The target is a lipocalin family protein from Salinimicrobium, or possibly one domain of it, with this sequence: MKKYLFLLAAFTLIFFSSCSSDDDNGGEADPIIGTWTLVEASLFDVEGCTEQSFVTLKKGNTGSATFYLQQADCTPQSSSGEWENLGDSRYKLAVPVIGAVEGTVVFTGDDSFTFQTASTGSFTFEKQ

The starting design is a minibinder of 75 residues: QSHLESYARFRRKFLERLREMAEDEPRVRRVIEELMESPPLSPREDALRMRRKLAKEGGGEEFAPAFPYLLYASQ

This is the structural model for those sequences.
């Protein structure tokens, strides 16, 4: 006969999930806000003029960026658009050349992040 | 034109990096290897060809955001 021990175990498991995940879309001082210099990319070398590439992400979810490639004779490619924090370290950013892309942002300390996309467009930035 | 030779060098390095990143997707990796063995087209035609070939493999659409860099590198 399953006595009271079985019933007690069933009750306690129901109440352990007390943490609801809240979506923080408030746009309060998002750690990604700032101006960031490109220091590494998965698809091309960051050297020479490419080291001048940057992104500016602003409060109010606007942003702009400029990339340079040595293979393009260092001709600037600029974009502007909206960024979005999607929660769970997921962001949508307007990346030069590519356009709006969703990916995972991983911060390293206070002054660096890597934006990782599914298809190898990872980009590492350092705060100016 | 020297632009075409510069594009071809960038294209090969770009595809080598994509191939390394597709190690968990053998069908996608095979398409990348076929593209590396194919003669380059113009950057626009190459980007379209690459998208079409990878889309046929089902998992390759996730690499599509990378191809506009080929167009930029050709400028």
């Amino acid at each position: 006969m399953k006595k009271y021990l079985f019933l007690l175990a069933a009750f306690t498991l129901i109440f352990f999930s007390s943490c609801s995940s809240d979506d923080d879309n408030g746009g309060e001082a998002d750690p990604i806000i700032g101006t960031w210099t490109l220091v590494e990319a998965s698809l091309f070398d960051v050297e020479g003029c490419t080291e001048q590439s940057f992104v500016t992400l602003k409060k109010g979810n606007t942003g702009s960026a400029t990339f340079y490639l040595q293979q393009a004779d260092c001709t600037p490619q600029s974009s502007s658009g909206e960024w979005e924090n999607l929660g769970d370290s997921r962001y949508k950013l307007a990346v030069p050349v590519i356009g709006a892309v969703e990916g995972t942002v991983v911060f390293t300390g206070d002054d660096s992040f890597t934006f990782q996309t599914a298809s190898t467009g990872s980009f590492t930035f350092e705060k100016q | 034109q020297s632009h075409l030779e510069s594009y071809a060098r960038f294209r090969r390095k770009f595809l080598e990096r994509l191939r390394e990143m597709a190690e968990d997707e053998p069908r996608v990796r095979r398409v990348i290897e076929e593209l590396m063995e194919s003669p380059p087209l113009s950057p626009r035609e190459d980007a379209l060809r690459m998208r079409r070939k990878l889309a046929k493999e089902g998992g390759g659409e996730e690499f599509a955001p990378a191809f506009p860099y080929l167009l930029y590198a050709s400028q």

The site is mostly loops. It takes in the target's stretches from Ser42 to Asp45 and Thr117 to Gly121, along with Leu69, Gln71, Ala72, Thr75 and Val97, while strands supply Phe67, Gln77 and Ile98. The binder meets it with its first and fourth helices. Nothing here rests on a binding measurement; every structure and outcome is computed. Each mutant is compared with the best so far, which we'll call the working design.

We begin with Phe10 to Val, in the binder's first helix, where the ring rests against the target's Phe44 and Gln71. This mutant is predicted to bind more weakly. It cannot be placed on the target with confidence, perhaps because valine is too short to fill the ring's space.

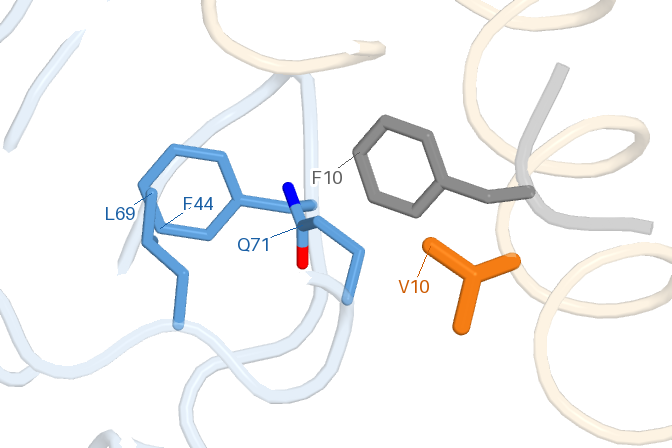
Phe10 to Val near the target's Phe44, Leu69 and Gln71, with the old side chain gray, the new one orange and target residues blue. These views use one predicted model apiece and draw its polar contacts as dashes; the description keeps to bonds found in a majority of the models.

Next is Glu62 to Lys, at a binder loop position that only grazes the target's Ala118 and Ser119. The prediction is tighter binding, so Lys62 joins the working design. The lysine is just as peripheral, though the binder's Ala66 now meets the target's Thr120. Reversing the charge may suit this acidic target, but no new salt bridge appears to support that idea.

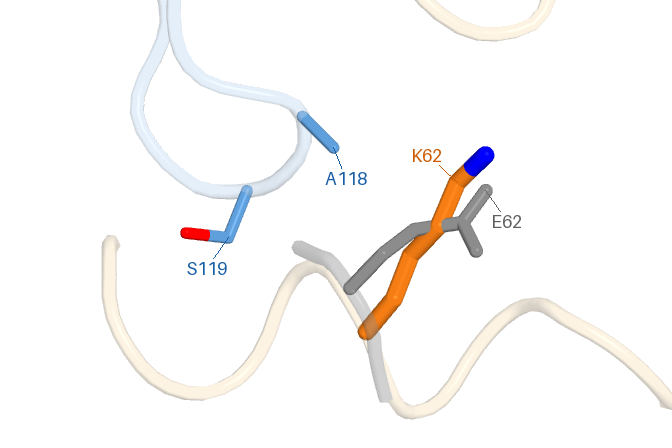
Glu62 to Lys beside the target's Ala118 and Ser119.

In the binder's fourth helix, we swap Ala73 to Val. The alanine brushes the target's Gln71 and Ala72. Predicted binding is about the same, and alanine stays. Valine does settle against Gln71, but a small contact with a polar side chain seems to be worth little.

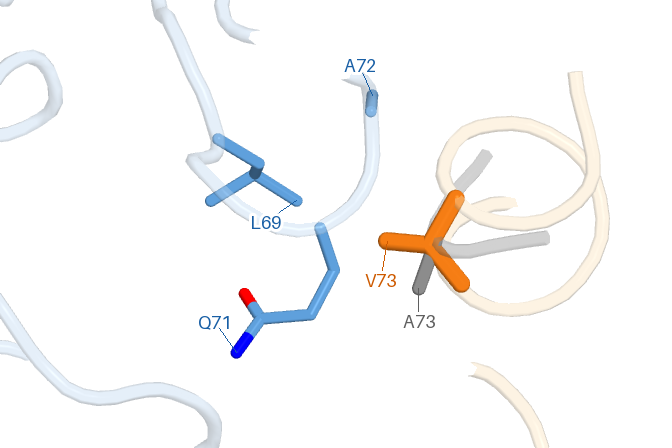
Ala73 to Val, with the target's Leu69, Gln71 and Ala72.

Now take Phe10 to Glu, replacing the ring that lies on the target's Phe44 and Gln71. The mutant is predicted to bind much more weakly. No reliable arrangement of the complex emerges. Beyond losing the ring, the swap would put a charge against a nonpolar surface, which is probably costly.

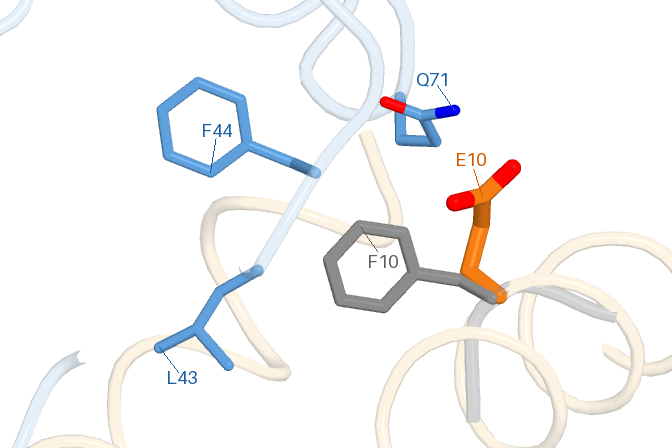
Phe10 to Glu, overlaid on the earlier design's pose, with the target's Leu43, Phe44 and Gln71.

Phe10 to Gln puts a neutral amide at that same contact with the target's Phe44 and Gln71. Weaker binding is predicted, and the binder's placement is again uncertain. Nonpolar, charged and neutral polar replacements all fall short, which suggests that the large, flat ring itself matters.

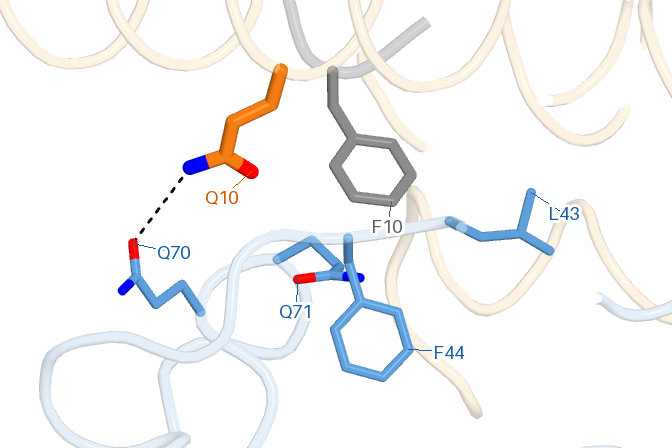
Phe10 to Gln among the target's Leu43, Phe44, Gln70 and Gln71.

With Ala73 to Thr, we return to the binder position that skims the target's Gln71 and Ala72. The computed binding hardly moves, so we keep alanine. Threonine makes only glancing contact with Gln71, and elsewhere the binder's Tyr69 packs against the target's Leu43. Position 73 looks like a tolerant edge of the interface.

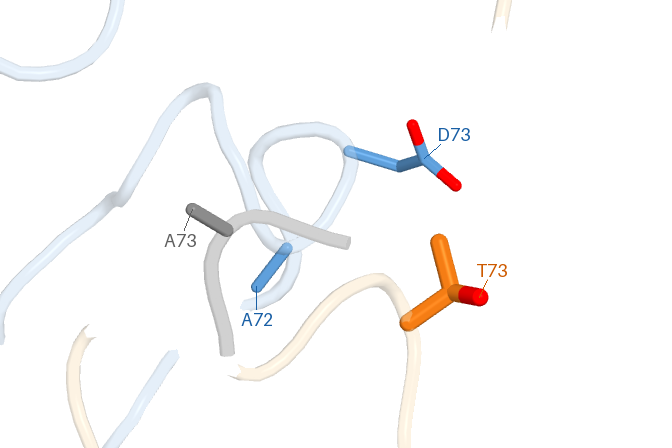
Ala73 to Thr, with the old binder overlaid on the new pose, near the target's Ala72 and Asp73.

Also in the fourth helix is Pro68 to Arg. The proline is only just in touch with the target's Val97. This one is predicted to bind much more tightly, and Arg68 is carried forward. Arginine lies against Val97, the binder's Phe10 reaches the target's Leu69, and the binder's Met21 reaches Leu43 and Thr120. The binder's Arg17 gives up hydrogen bonds to the backbone of the target's Ser42 and Leu43. Arginine's longer reach may help, and removing proline may let the helix sit better; this swap cannot separate the two.

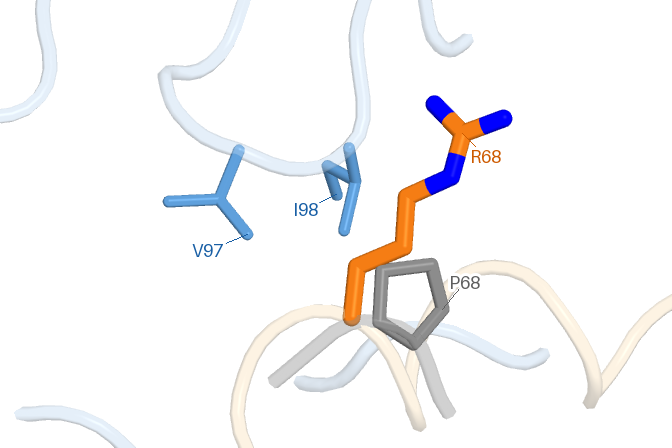
Pro68 to Arg beside the target's Val97 and Ile98.

Phe63 to Tyr adds a hydroxyl to a ring in the binder's loop that leans on the target's Ser119. No real change in binding is predicted, and phenylalanine remains. Tyrosine keeps the Ser119 contact, while the binder's Met21 loses the target's Thr120. In this setting, the hydroxyl seems to be accommodated without adding anything.

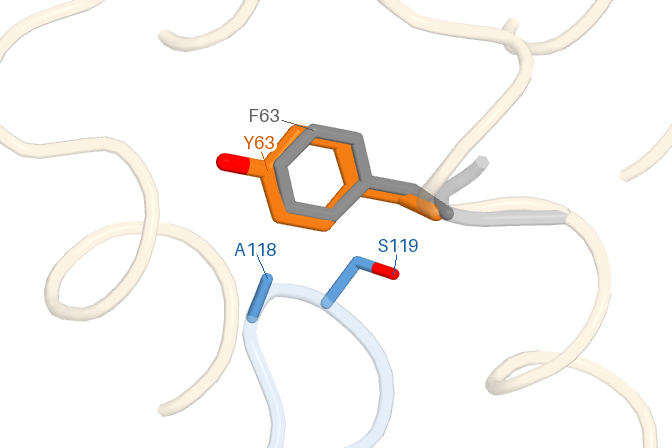
Phe63 to Tyr, with the target's Ala118 and Ser119.

Back in the first helix, consider Arg17 to Asn. Arginine lies along the target's Leu43 and Phe44 and forms a salt bridge with Asp45. The mutant is expected to bind more weakly. Asparagine touches the target's Ser42 and Leu43 and hydrogen bonds to the Ser42 backbone, but the Phe44 contact and the salt bridge go, and the binder's Leu18 leaves Leu43. A short, neutral side chain apparently cannot replace both reach and charge.

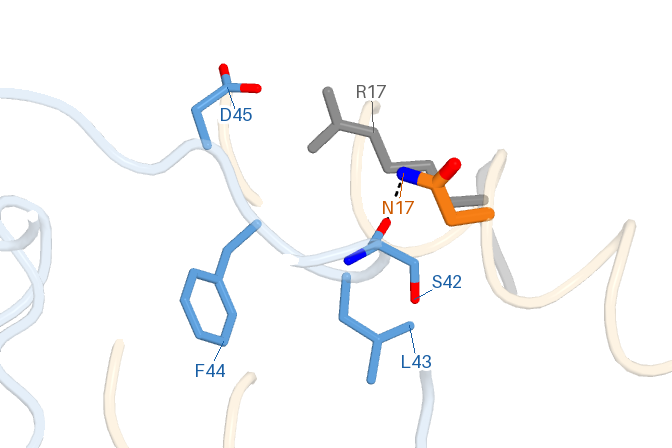
Arg17 to Asn along the target's Ser42, Leu43, Phe44 and Asp45.

One turn away, Phe14 to Asp changes a binder ring that covers the target's Leu43. Predicted binding is far weaker, with no dependable position for the binder. Aspartate is small and strongly hydrated, so it is probably a poor partner for leucine.

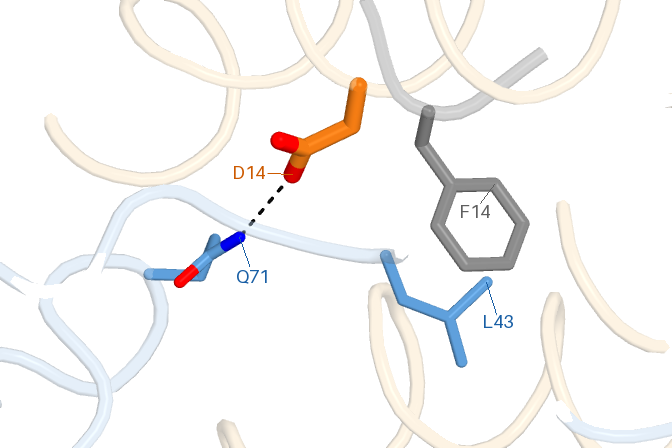
Phe14 to Asp, with the target's Leu43 and Gln71.

What about Ala66 to Tyr? This small residue in the binder's fourth helix sits against the target's Thr120. The mutant is predicted to bind far more weakly. Its fit to the target is too uncertain to read contacts from, but a plausible explanation is that a ring has no room here.

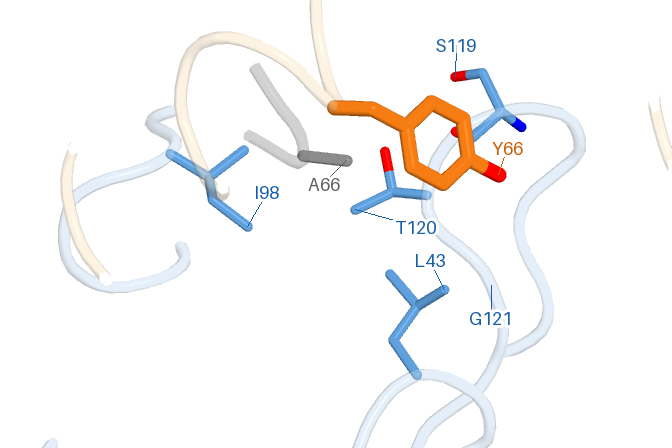
Ala66 to Tyr amid the target's Leu43, Ile98, Ser119, Thr120 and Gly121.

Phe63 to Asn trades the binder's ring at the target's Ser119 for a small polar group. Much weaker binding is the prediction, and no trustworthy complex is found. The ring may support the binder's own loop as well as touching the target.

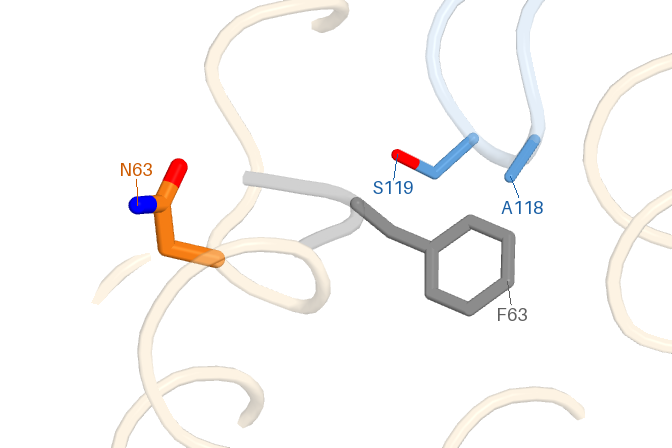
Phe63 to Asn, superimposed on the earlier design's pose, beside the target's Ala118 and Ser119.

Phe63 to Leu keeps that neighbour of the target's Ser119 nonpolar. It is predicted to bind more weakly. Leucine still meets Ser119, and the binder's Arg68 gains the target's Ile98. However, the binder's Lys62 loses the packing and backbone hydrogen bond it has by now with Ser119, and its Tyr72 loses a hydrogen bond to the backbone of the target's Leu69. Shape seems to count here, along with nonpolar character.

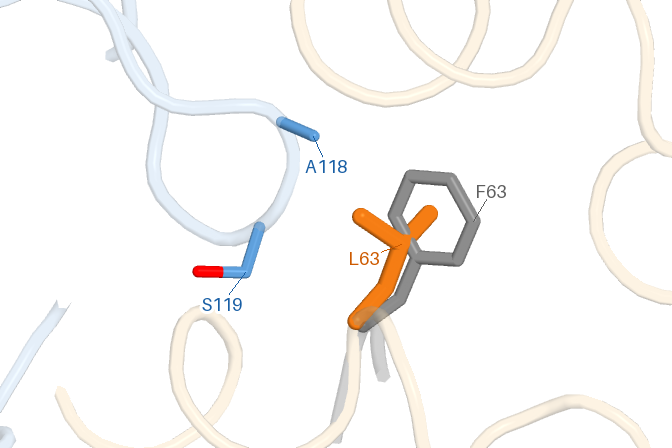
Phe63 to Leu next to the target's Ala118 and Ser119.

Then comes Phe14 to Tyr, at the binder's contact with the target's Leu43. In the prediction, binding is essentially unchanged, so Phe14 is retained. Tyrosine touches both Leu43 and Phe44, while the binder's Tyr72 loses its packing with the target's Thr75 and a hydrogen bond to the Phe67 backbone. Set beside aspartate, this suggests that keeping a ring over Leu43 is what matters.

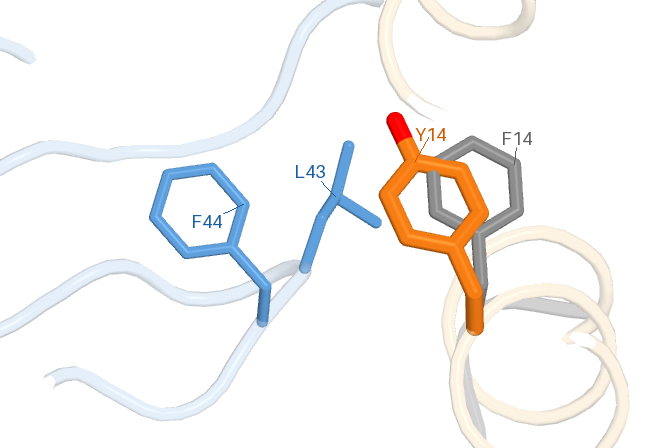
Phe14 to Tyr, with the target's Leu43 and Phe44.

Arg17 to Tyr offers a ring in place of the binder side chain that spans the target's Leu43, Phe44 and Asp45. The computed result is much weaker binding. Tyrosine touches the target's Leu43, Ser119 and Gly121, hydrogen bonding to the Gly121 backbone. The binder's Arg9 picks up salt bridges with Asp45 and Glu47, and its Lys13 meets Ser42. But the binder's Leu18 and Met21 both leave Leu43, and its Phe10 leaves the target's Leu69. As with asparagine, losing arginine seems to unsettle the first helix's nonpolar packing, and new polar contacts do not make up for it.

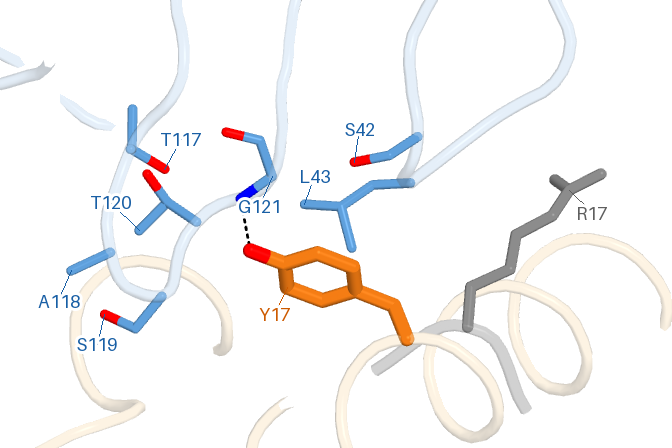
Arg17 to Tyr, with the target's Ser42, Leu43 and the stretch from Thr117 to Gly121.

In the fourth helix, we swap Tyr69 to Leu. The tyrosine contacts the target's Phe44, Val97, Ile98 and Phe123 and hydrogen bonds to the Pro96 backbone. The mutant is predicted to bind more tightly, and it becomes the working design. Leucine keeps only Phe44 from that set and adds Phe67. The binder's Phe14 gains the target's Phe44, its Pro65 gains Ser119, and its Lys62 moves from Ser119 to Ala118, while its Arg68 comes off Val97. A compact side chain may nestle better against the two target rings and let its neighbours settle, even though it touches less itself.

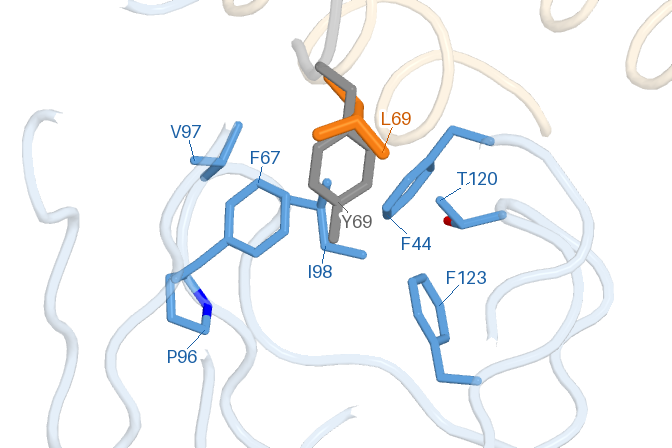
Tyr69 to Leu among the target's Phe44, Phe67, Pro96, Val97, Ile98, Thr120 and Phe123.

A turn further along is Tyr72 to Ser. This binder ring lies among the target's Phe67, Leu69, Ala72, Gln77 and Val97, and hydrogen bonds to the Thr75 backbone. Binding is predicted to be far weaker. Serine holds on to Val97 and hydrogen bonds to the target's Gln71, and a few contacts form elsewhere, but the binder's Phe10, Phe14 and Leu18 each lose a nonpolar partner. The tyrosine probably acts as an anchor whose removal is felt across the interface.

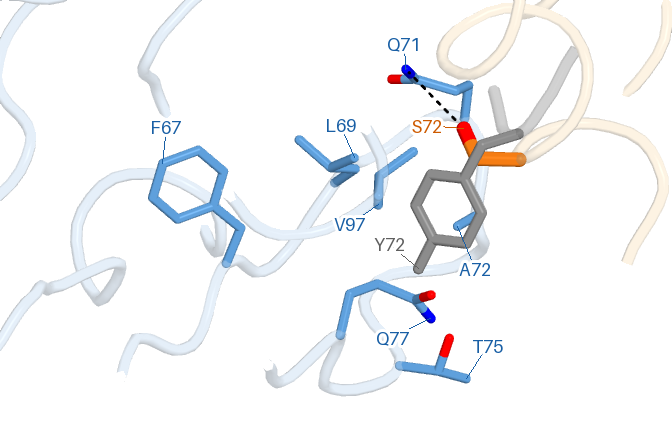
Tyr72 to Ser, with the target's Phe67, Leu69, Gln71, Ala72, Thr75, Gln77 and Val97.

Ala66 to Ile enlarges the binder's methyl group at the target's Thr120. We get a prediction of much weaker binding. Isoleucine reaches Leu43 as well as Thr120, and the binder's Arg68 regains the target's Val97. Yet the contacts gained with the binder's Leu69, made by Phe14, Lys62 and Pro65, all disappear. Together with the tyrosine result, this suggests that bulk here wedges the partners apart.

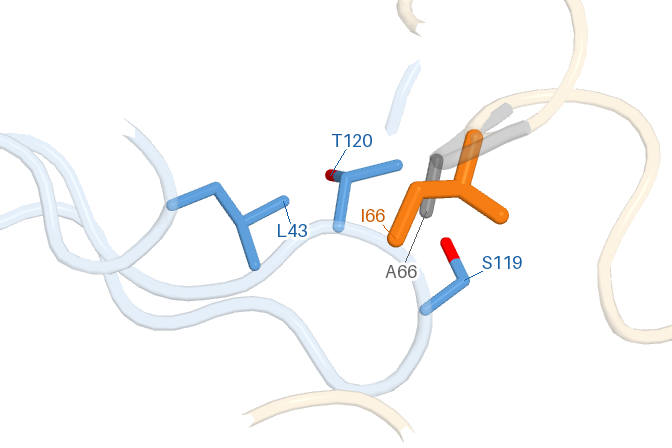
Ala66 to Ile beside the target's Leu43, Ser119 and Thr120.

We revisit Phe63 to Tyr, now with leucine at binder position 69 and the ring only grazing the target's Ala118 and Ser119. This time the mutant is predicted to bind much more weakly. Tyrosine still brushes Ser119, but the binder's Phe14 loses the target's Phe44 and its Ala66 loses Thr120. The ring's own contacts hardly explain so large an effect. Perhaps the resettled interface has less room for a hydroxyl, so tolerance in one design need not carry over to another.

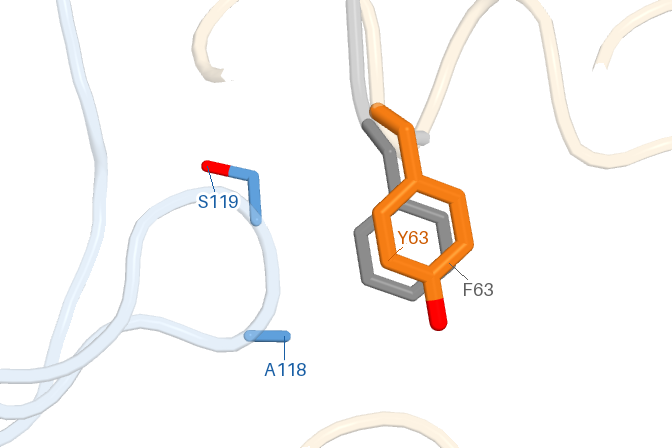
Phe63 to Tyr in the design with leucine at position 69, near the target's Ala118 and Ser119.

The best design overall carries Glu62 to Lys, Pro68 to Arg and Tyr69 to Leu. It is predicted to bind much more tightly than the start, and its interface is modelled with confidence. Its sequence is: QSHLESYARFRRKFLERLREMAEDEPRVRRVIEELMESPPLSPREDALRMRRKLAKEGGGEKFAPAFRLLLYASQ

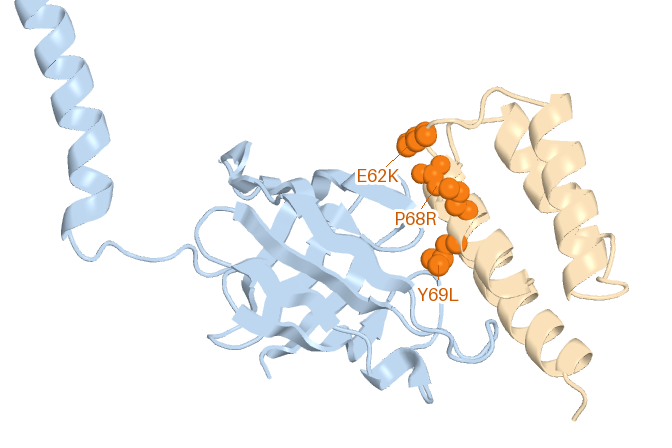
The whole final complex, with the target pale blue, the binder pale orange and the side chains that differ from the start as orange spheres.

So what does this target want? The predictions favor nonpolar cover for its Leu43 and Phe44, supplied by the binder's Phe10 and Phe14, with Leu18 and Met21 alongside. Position 14 also accepts tyrosine. They favor arginine at binder position 17, which joins Lys13 in pairing with the target's Asp45.

In the binder's fourth helix, they favor tyrosine at 72, spread across the patch around the target's Phe67 and Val97, and a compact leucine at 69 against the target's Phe44 and Phe67. Arginine is preferred to proline at 68, where it ends up hydrogen bonding to the backbone of the target's Ile98. Facing the target's loop from Ala118 to Thr120, the preferred binder residues are lysine at 62, phenylalanine at 63 and a small alanine at 66, while position 73 shows little preference among those tried.

The predictions argue against small or polar replacements for the binder's rings at 10, 14, 63 and 72, and especially against acidic ones at 10 and 14. They also argue against bulk at 66, a hydroxyl at 63 once leucine occupies 69, and giving up Arg17 for new polar contacts.